# A helical minibinder against a methyltransferase type 11 domain

A proline, paired with a leucine in a short loop between two strands, marks the largely nonpolar site examined here. The target was a methyltransferase type 11 domain-containing protein from Katanobacteria, and the binder had 88 residues. All structures, and all gains, losses and ties in binding, were computed estimates rather than measurements.

Target sequence: MKHLFKNSLSIYEYFVDYLLRKYLRKTTEVFDCGCGNGDHTSIAKRYSNKVTGGDFVNFLNPKYDIEFRKISEGYYGNKNEFDVVISFDVIEHVKDPHLYLKMLADIVKSGGVIIIGTPNRLRLSNKIIELIHGKITFPRNLGYHLESGGEIIHIQEFTMPELIDLGKGVPGLKVVEKLSGFLGLYTPLGALGIKSTGQHSLIKFAQHLFIVYNVTK

Starting binder: MEEKELKKFKKELLKQAIEQAKGAEKYLEKLKEKNPEYAKTYVKDSLKQVNKFMKALAKGDKELKKLYDKAFEIYRKAFEKAEKKLKQ

Co-folded model of the target and the binder:
């Protein structure tokens, strides 16, 4: 394959699209918690007409035409407001992930879902870093990313078993799908690896974790 | 069994690194157009990083070492050409 110079956003968008195609319909009320500039929120708009992006500050790119909602530590939305809540690249920045997941569950209707995406602590690049530089500790500064623009600080990183256990700690949540994606390495020149949807024998070293919880109240 | 599957995966990554290296000059030219000063620093850091990752992938295996040597040589040539162009 000659075109492996894809940035992480392109590969990430593939997995986001794969999941959202399954769970979203035109009338699905969707909340993107931690929407940022709206890149993955805009993918939800391919499938639903009722998409709201939420963040502490409105950084939405106007080209996406996304409804914005300001969130705070005590308020993400009204109880039972949404059919689907998505949260991508947020939970690794959160001090209390159990409370965070509980607050997401609060705003989801009974029978709805929460979709979480987060980097895998066991990803191949972390394994290589540990072989070269020793144990990785948290909080962790991942440095400045030219293409994403800004410092990235992870308070913690999760494994898939830890995400499963996190859901067990929130009443009414049940894991209904697990997806580990992109078995490979991001390099400064692009990505090396294979897209994988969870069946490879080495999938525990995939870059991205996605988990879907069903909410029953 | 995991060792056999791991070697197959490492081999695939190194083969992809060879293909990436063949396109590196064009990619670096596009980066120069976007931000010339970043391109100068990025070229040096990128070669160093790619070498570390590919060397780690090939450690302890003669077949993988051959793939690593090929990928690194192509990368080195592409980066030297890109550095020459960046000097005006």
């Amino acid at each position: 394959m000659k075109h492996l110079f894809k940035n992480s956003l392109s590969i990430y968008e593939y997995f986001v699209d794969y999941l959202l195609r399954k769970y979203l319909r035109k009338t699905t009320e969707v909340f993107d918690c931690g929407c940022g500039n709206g890149d993955h929120t805009s993918i939800a708009k391919r499938y639903s007409n009722k998409v709201t992006g939420g963040d502490f500050v409105n950084f939405l790119n106007p080209k996406y035409d996304i409804e914005f909602r300001k969130i705070s530590e005590g308020y993400y939305g009204n109880k039972n407001e949404f059919d689907v809540v998505i949260s991508f690249d947020v939970i690794e920045h959160v001090k209390d992930p159990h409370l965070y997941l509980k607050m997401l569950a609060d705003i989801v209707k009974s029978g709805g879902v929460i979709i979480i995406g987060t980097p895998n602590r066991l990803r191949l690049s972390n394994k290589i870093i540990e072989l070269i530089h020793g144990k990785i500790t948290f909080p962790r500064n991942l440095g400045y990313h030219l293409e994403s623009g800004g410092e990235i600080i992870h308070i913690q990183e999760f494994t898939m078993p830890e995400l499963i256990d996190l859901g067990k700690g929130v009443p009414g949540l049940k894991v209904v799908e697990k997806l580990s994606g992109f078995l490979g390495l991001y390099t400064p020149l692009g990505a090396l690896g294979i897209k994988s949807t969870g069946q490879h024998s080495l999938i525990k070293f995939a870059q991205h974790l996605f988990i879907v919880y069903n909410v029953t109240k | 069994m995991e060792e056999k599957e791991l070697k197959k995966f490492k081999k695939e990554l190194l083969k992809q690194a060879i293909e990436q290296a063949k396109g590196a000059e064009k990619y670096l030219e596009k980066l120069k157009e976007k931000n010339p000063e970043y391109a100068k620093t990025y070229v040096k850091d990128s070669l160093k990083q790619v070498n570390k990752f590919m060397k780690a992938l090939a450690k302890g295996d003669k077949e993988l070492k051959k793939l690593y040597d090929k990928a690194f040589e192509i990368y080195r040539k592409a980066f030297e050409k890109a550095e020459k162009k960046l000097k005006q």

The starting binder contacted the target through three helices, with several side chains gathered around target Pro188 and Leu189. Each step mutated the running best and was compared with it. Mutations always refer to the binder.

## Step 1: Ala17Phe/Gln20Ala

The sequence containing Ala17Phe/Gln20Ala was predicted to bind about as tightly as the start, which was retained. In helix 1, Phe17 packed on target Leu192, which alanine had only grazed, while Ala20 gave up most of the glutamine's contact with target Leu189 and Leu192. Binder Phe79 also left target Leu189. Gains and losses may have cancelled.

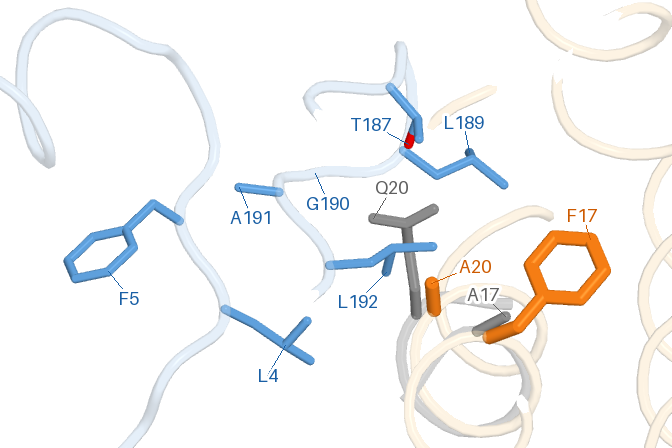
Ala17Phe/Gln20Ala near target Thr187, Leu189 and Leu192, with old side chains gray, new ones orange and target residues blue. These views use one predicted model apiece and draw its polar contacts as dashes; the description keeps to bonds found in a majority of the models.

## Step 2: Glu29Asp/Ser46Gly

Glu29Asp/Ser46Gly was computed to be neutral for binding and was not kept. Neither acid at position 29 in helix 1 made lasting target contact. In helix 2, glycine removed the serine's contact with target Pro188, which apparently contributed little.

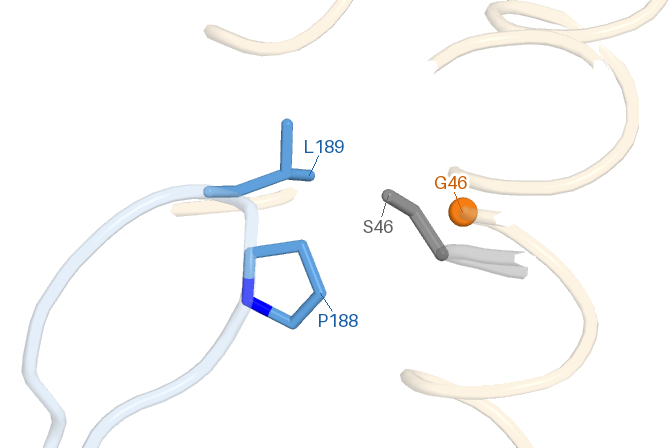
Ser46Gly beside target Pro188 and Leu189.

## Step 3: Leu13Phe/Tyr42Trp

With Leu13Phe/Tyr42Trp introduced, the predicted verdict was impaired binding, and the pair was dropped. Leu13 in helix 1 had rested on target Leu192. Tyr42 in helix 2 had covered target Pro188 and Leu189 and hydrogen-bonded to the proline's backbone. The variant could not be placed reliably, so crowding by the larger side chains remained a conjecture.

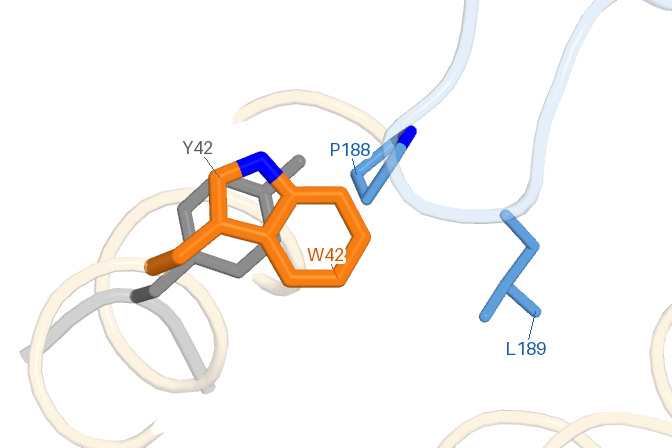
Tyr42Trp beside target Pro188 and Leu189.

## Step 4: Phe9Thr/Tyr42Lys

Phe9Thr/Tyr42Lys yielded a looser binder in the model and was discarded. Phe9 in helix 1 had lain against target Leu124, Leu183 and Leu202. No dependable complex emerged, but a small polar residue there and a charged one at 42 plausibly covered nonpolar surface less well than the rings had.

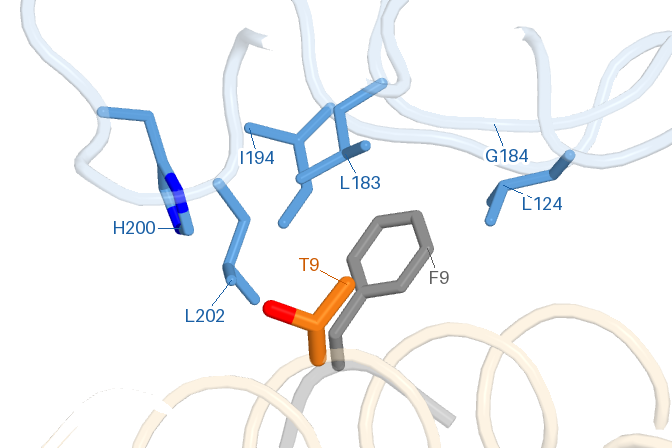
Phe9Thr near target Leu124, Leu183 and Leu202.

## Step 5: Glu5Arg/Phe9Tyr/Ala24Asn/Lys52Arg

Predicted affinity for Glu5Arg/Phe9Tyr/Ala24Asn/Lys52Arg fell far below the running best, which stood. Glu5 and Ala24 in helix 1 and Lys52 in helix 2 had only brushed the target. Tyr9 may have brought a hydroxyl among the target's leucines, but the binding geometry was uncertain and no single mutation could be blamed.

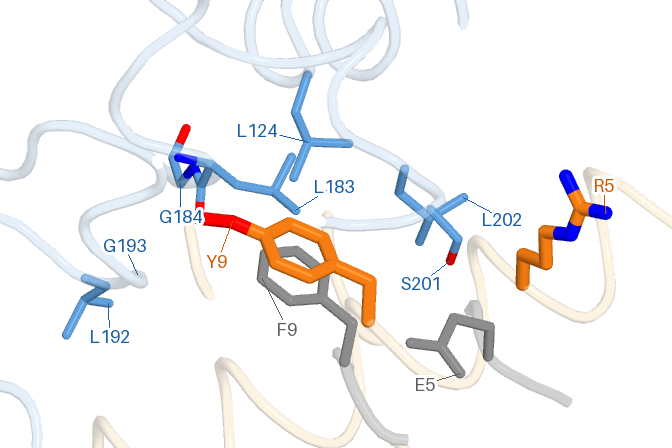
Phe9Tyr and Glu5Arg near target Leu124, Leu183, Ser201 and Leu202.

## Step 6: Gln16Phe/Tyr27Arg

The Gln16Phe/Tyr27Arg variant was judged far worse in predicted binding and was set aside. In helix 1, Gln16 had hydrogen-bonded to the backbone of target Gly193, and Tyr27 had packed on target Leu189. Phenylalanine cannot make that bond, and arginine is a poor partner for leucine, although no trustworthy model was obtained to check either explanation.

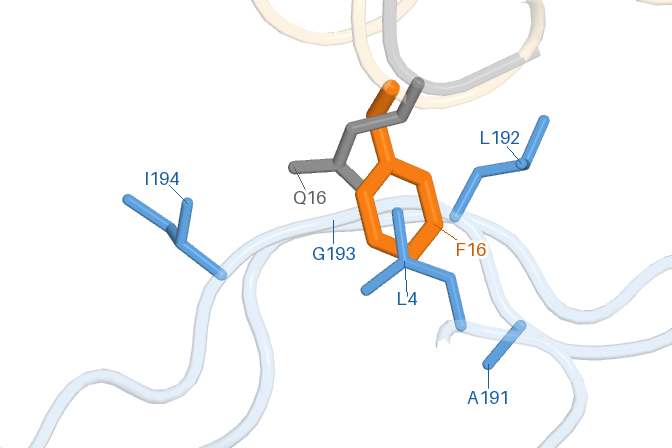
Gln16Phe near target Leu192, Gly193 and Ile194, with the variant laid onto the earlier design's pose.

## Step 7: Phe53Leu/Tyr75Lys

The sequence containing Phe53Leu/Tyr75Lys was predicted to bind more tightly and became the running best. Leu53 in helix 2 preserved the contact with target Ile128. In helix 3, Tyr75 had lain on target Leu189, whereas Lys75 packed on target Leu192 and hydrogen-bonded to Thr187 and the backbone of Pro188 and Gly190. A lysine amine suits exposed carbonyls, which may have helped. However, the binder also shifted and other contacts changed, so neither mutation could be credited alone.

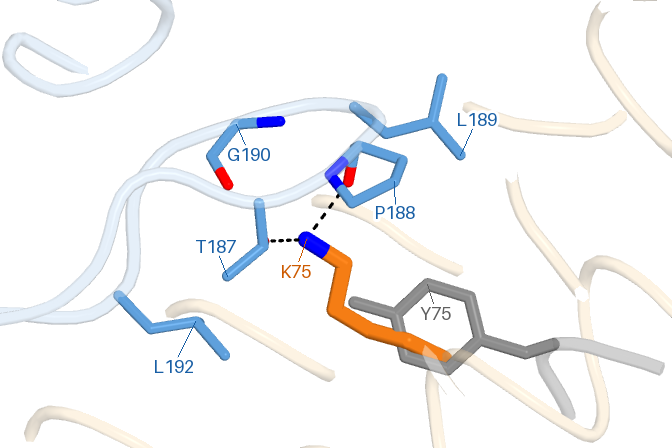
Tyr75Lys beside target Thr187, Pro188, Gly190 and Leu192.

## Step 8: Glu5Asp/Lys75Tyr

Glu5Asp/Lys75Tyr was computed to be unfavorable for binding and was not kept. Asp5 lost a faint contact with target His200. Tyr75 packed on target Thr187, Leu189 and Leu192 and still hydrogen-bonded to Thr187, but lacked the lysine's backbone bonds. These may have mattered in this arrangement, although binder Phe9 also left target Leu183 and Gly193.

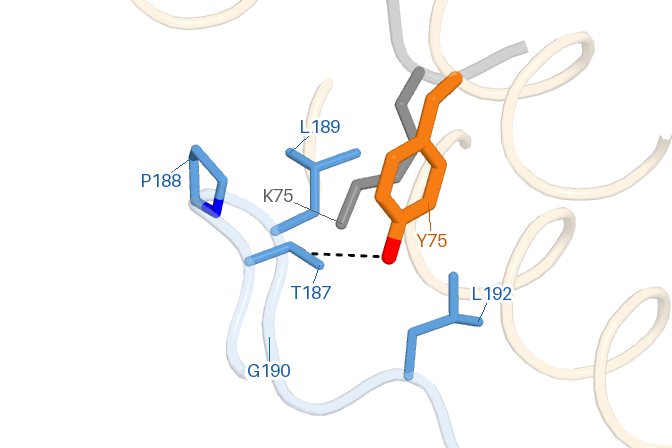
Lys75Tyr beside target Thr187, Pro188, Leu189, Gly190 and Leu192.

## Step 9: Ala56Lys/Tyr68Trp

With Ala56Lys/Tyr68Trp introduced, the predicted verdict was severe impairment, and the pair was dropped. Ala56 in helix 2 had sat against target Ile132. Tyr68 in helix 3 had packed on target Leu185 and Leu192 and hydrogen-bonded to the latter's backbone. Either larger replacement might have crowded the interface, but the variant's placement was unresolved.

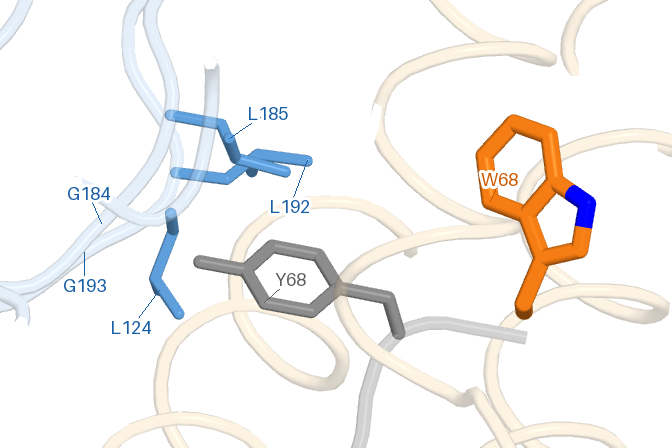
Tyr68Trp near target Leu185 and Leu192, with the variant laid onto the earlier design's pose.

## Step 10: Tyr68Ile/Ala71Tyr

Tyr68Ile/Ala71Tyr yielded a much looser binder in the model and was discarded. Ile68 kept neither the tyrosine's packing nor its hydrogen bond. Nearby in helix 3, Tyr71 merely skimmed target Leu189, as alanine had skimmed Leu192. The binder shifted, and its Asp61 lost a salt bridge to target Lys127. The new ring apparently could not replace the old one.

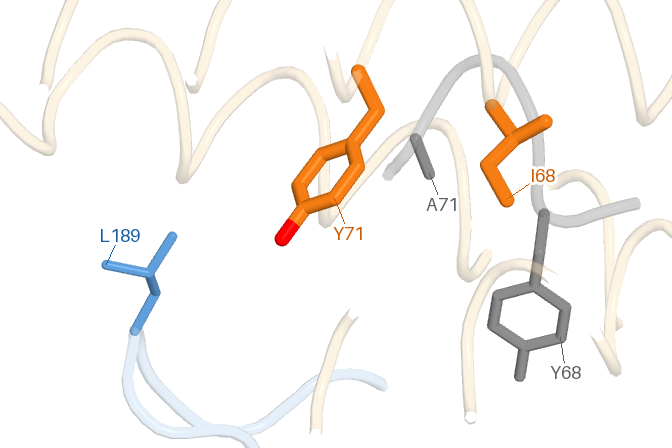
Tyr68Ile/Ala71Tyr near target Leu189, with the old binder laid onto the new pose.

## Step 11: Ser46Asn/Gln49Ala/Leu53Asn/Lys75Glu

Predicted affinity for Ser46Asn/Gln49Ala/Leu53Asn/Lys75Glu declined sharply, leaving the running best unchanged. In helix 2, Asn46 stayed on target Pro188, but Ala49 lost that residue and Asn53 lost target Ile128. Glu75 lay on target Leu189 without the lysine's hydrogen bonds, as a carboxylate cannot donate to carbonyls. The losses probably added up.

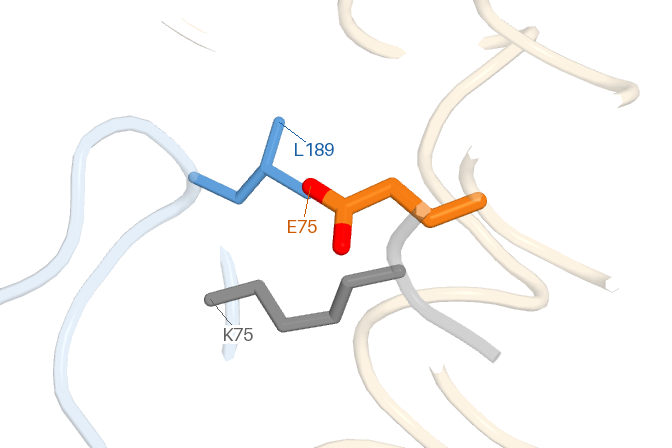
Lys75Glu near target Leu189, with the old binder laid onto the new pose.

## Step 12: Gln16Ile/Tyr27Ile

The Gln16Ile/Tyr27Ile variant was judged far worse in predicted binding and was set aside. Gln16 had packed on target Leu192 and bonded to the Gly193 backbone, while Tyr27 by then only grazed target Leu189. Isoleucine branches close to the backbone and may have fitted poorly, but no credible arrangement was found to show this.

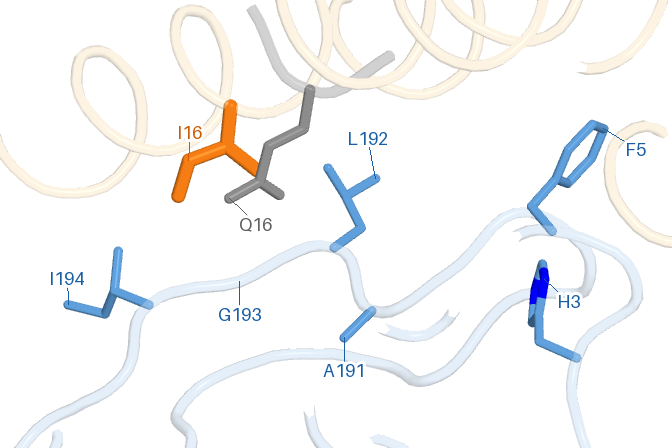
Gln16Ile near target Leu192, Gly193 and Ile194.

## Step 13: Gln49Phe/Val50Ile

The sequence containing Gln49Phe/Val50Ile was predicted to bind more tightly and became the running best. Gln49 had touched only target Pro188, whereas Phe49 also reached target Leu4, Phe5 and Thr187. Its helix 2 neighbor Ile50 lost the valine's contact with the proline, and binder Glu5 gained a hydrogen bond to the backbone of target Ser201. Broader nonpolar coverage by the ring was a plausible cause, though it was not tested alone.

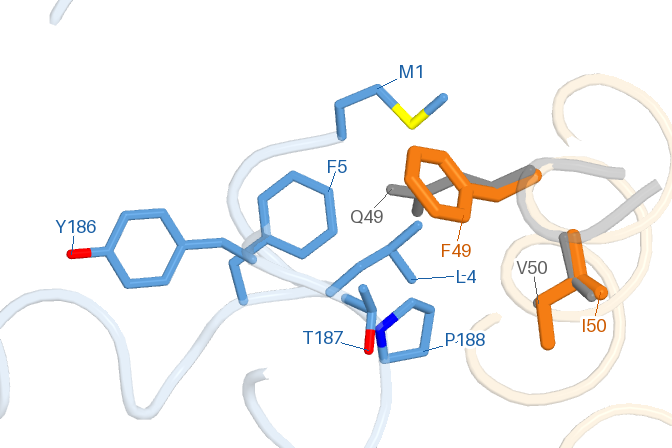
Gln49Phe/Val50Ile near target Leu4, Phe5, Thr187 and Pro188.

## Step 14: Tyr42Phe/Lys52Leu/Ala56Gly/Lys75Tyr

Tyr42Phe/Lys52Leu/Ala56Gly/Lys75Tyr was computed to be favorable for binding and was carried forward. Phe42 traded contact with target Leu4 and a bond to the Leu189 backbone for packing on target Phe5, Pro188 and Leu189. Leu52 offered target Ile132 an uncharged partner, while Gly56 touched that helix only lightly. Tyr75 returned to target Leu189, giving up the lysine's hydrogen bonds.

The binder shifted, and its Gln20 now hydrogen-bonded to target Thr187 and the Gly190 backbone. This may explain why losing Lys75 was tolerated here, unlike in step 8.

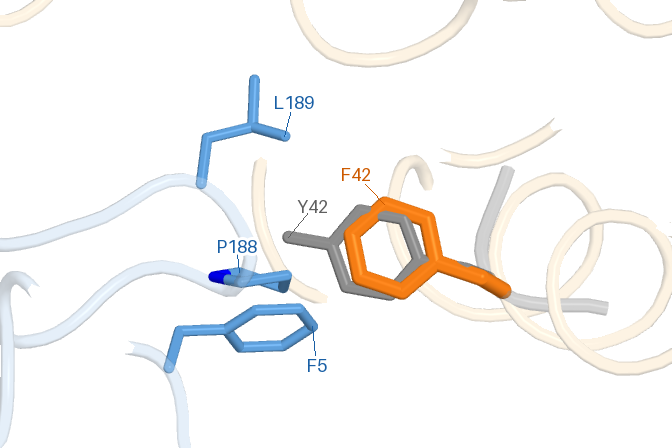
Tyr42Phe beside target Phe5, Pro188 and Leu189, with the old binder laid onto the new pose.

## Step 15: Gln16Met/Gln20Asn/Tyr27His/Ser46Lys

With Gln16Met/Gln20Asn/Tyr27His/Ser46Lys introduced, the predicted verdict was essentially no change, and the set was not adopted. Met16 exchanged the backbone bond for packing on target Leu192 and Gly193, suggesting that the bond was dispensable. Asn20 stayed on target Leu192 but bonded to the Leu189 backbone instead of Thr187 and Gly190. His27 and Lys46 maintained contact with target Leu189 and Pro188, respectively.

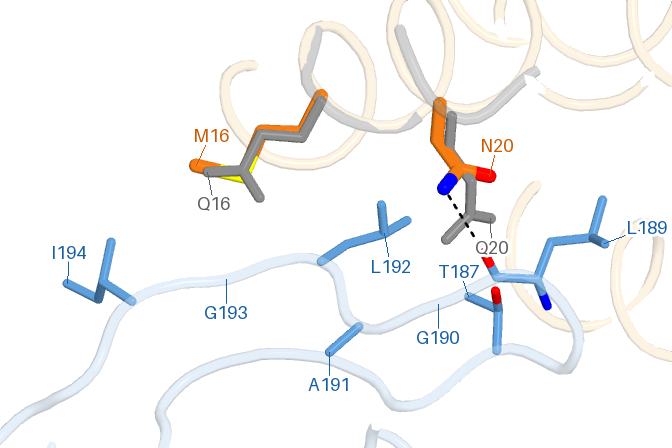
Gln20Asn and Gln16Met beside target Thr187, Leu189, Leu192 and Gly193.

## Final design

The best design overall came from step 14. It differed from the start by Tyr42Phe/Gln49Phe/Val50Ile/Lys52Leu/Phe53Leu/Ala56Gly, all in helix 2. It was predicted to bind far better than the start, with a confidently modelled interface.

Final binder: MEEKELKKFKKELLKQAIEQAKGAEKYLEKLKEKNPEYAKTFVKDSLKFINLLMKGLAKGDKELKKLYDKAFEIYRKAFEKAEKKLKQ

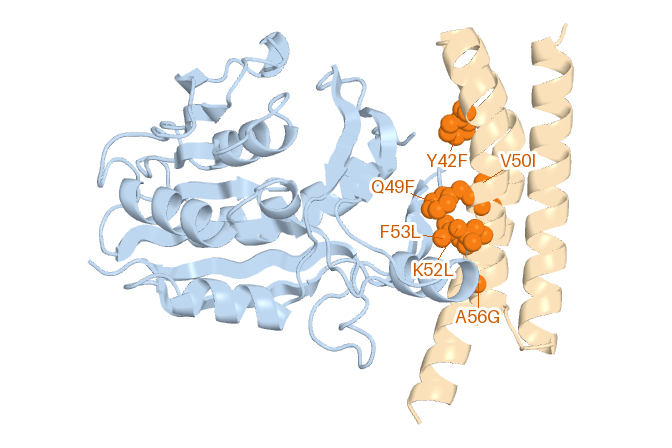
The final complex, with the target pale blue, the binder pale orange and side chains that differ from the start as orange spheres.

## What the predictions favored

The predictions favored nonpolar coverage of target Pro188 and Leu189, supplied by binder Phe42, Phe49, Ile50, Tyr75 and Phe79, with Tyr or His at 27. They also favored binder Phe9 on target Leu183 and Leu202, and binder leucines at 13, 52, 53 and 57 against target Leu185, Leu192, Ile128 and Ile132.

Polar groups fitted where they could reach target Thr187 and the nearby backbone, as binder Gln20 or Lys75 did, depending on the pose. Binder position 16 accepted flexible, unbranched Gln or Met, position 56 suited small residues, and position 46 was permissive.

The changes to avoid, each seen only alongside other mutations, were replacing binder Phe9 or Tyr68, and introducing Phe at 13, Phe or Ile at 16, Arg or Ile at 27, Trp or Lys at 42, Asn at 53, Lys at 56 or Glu at 75.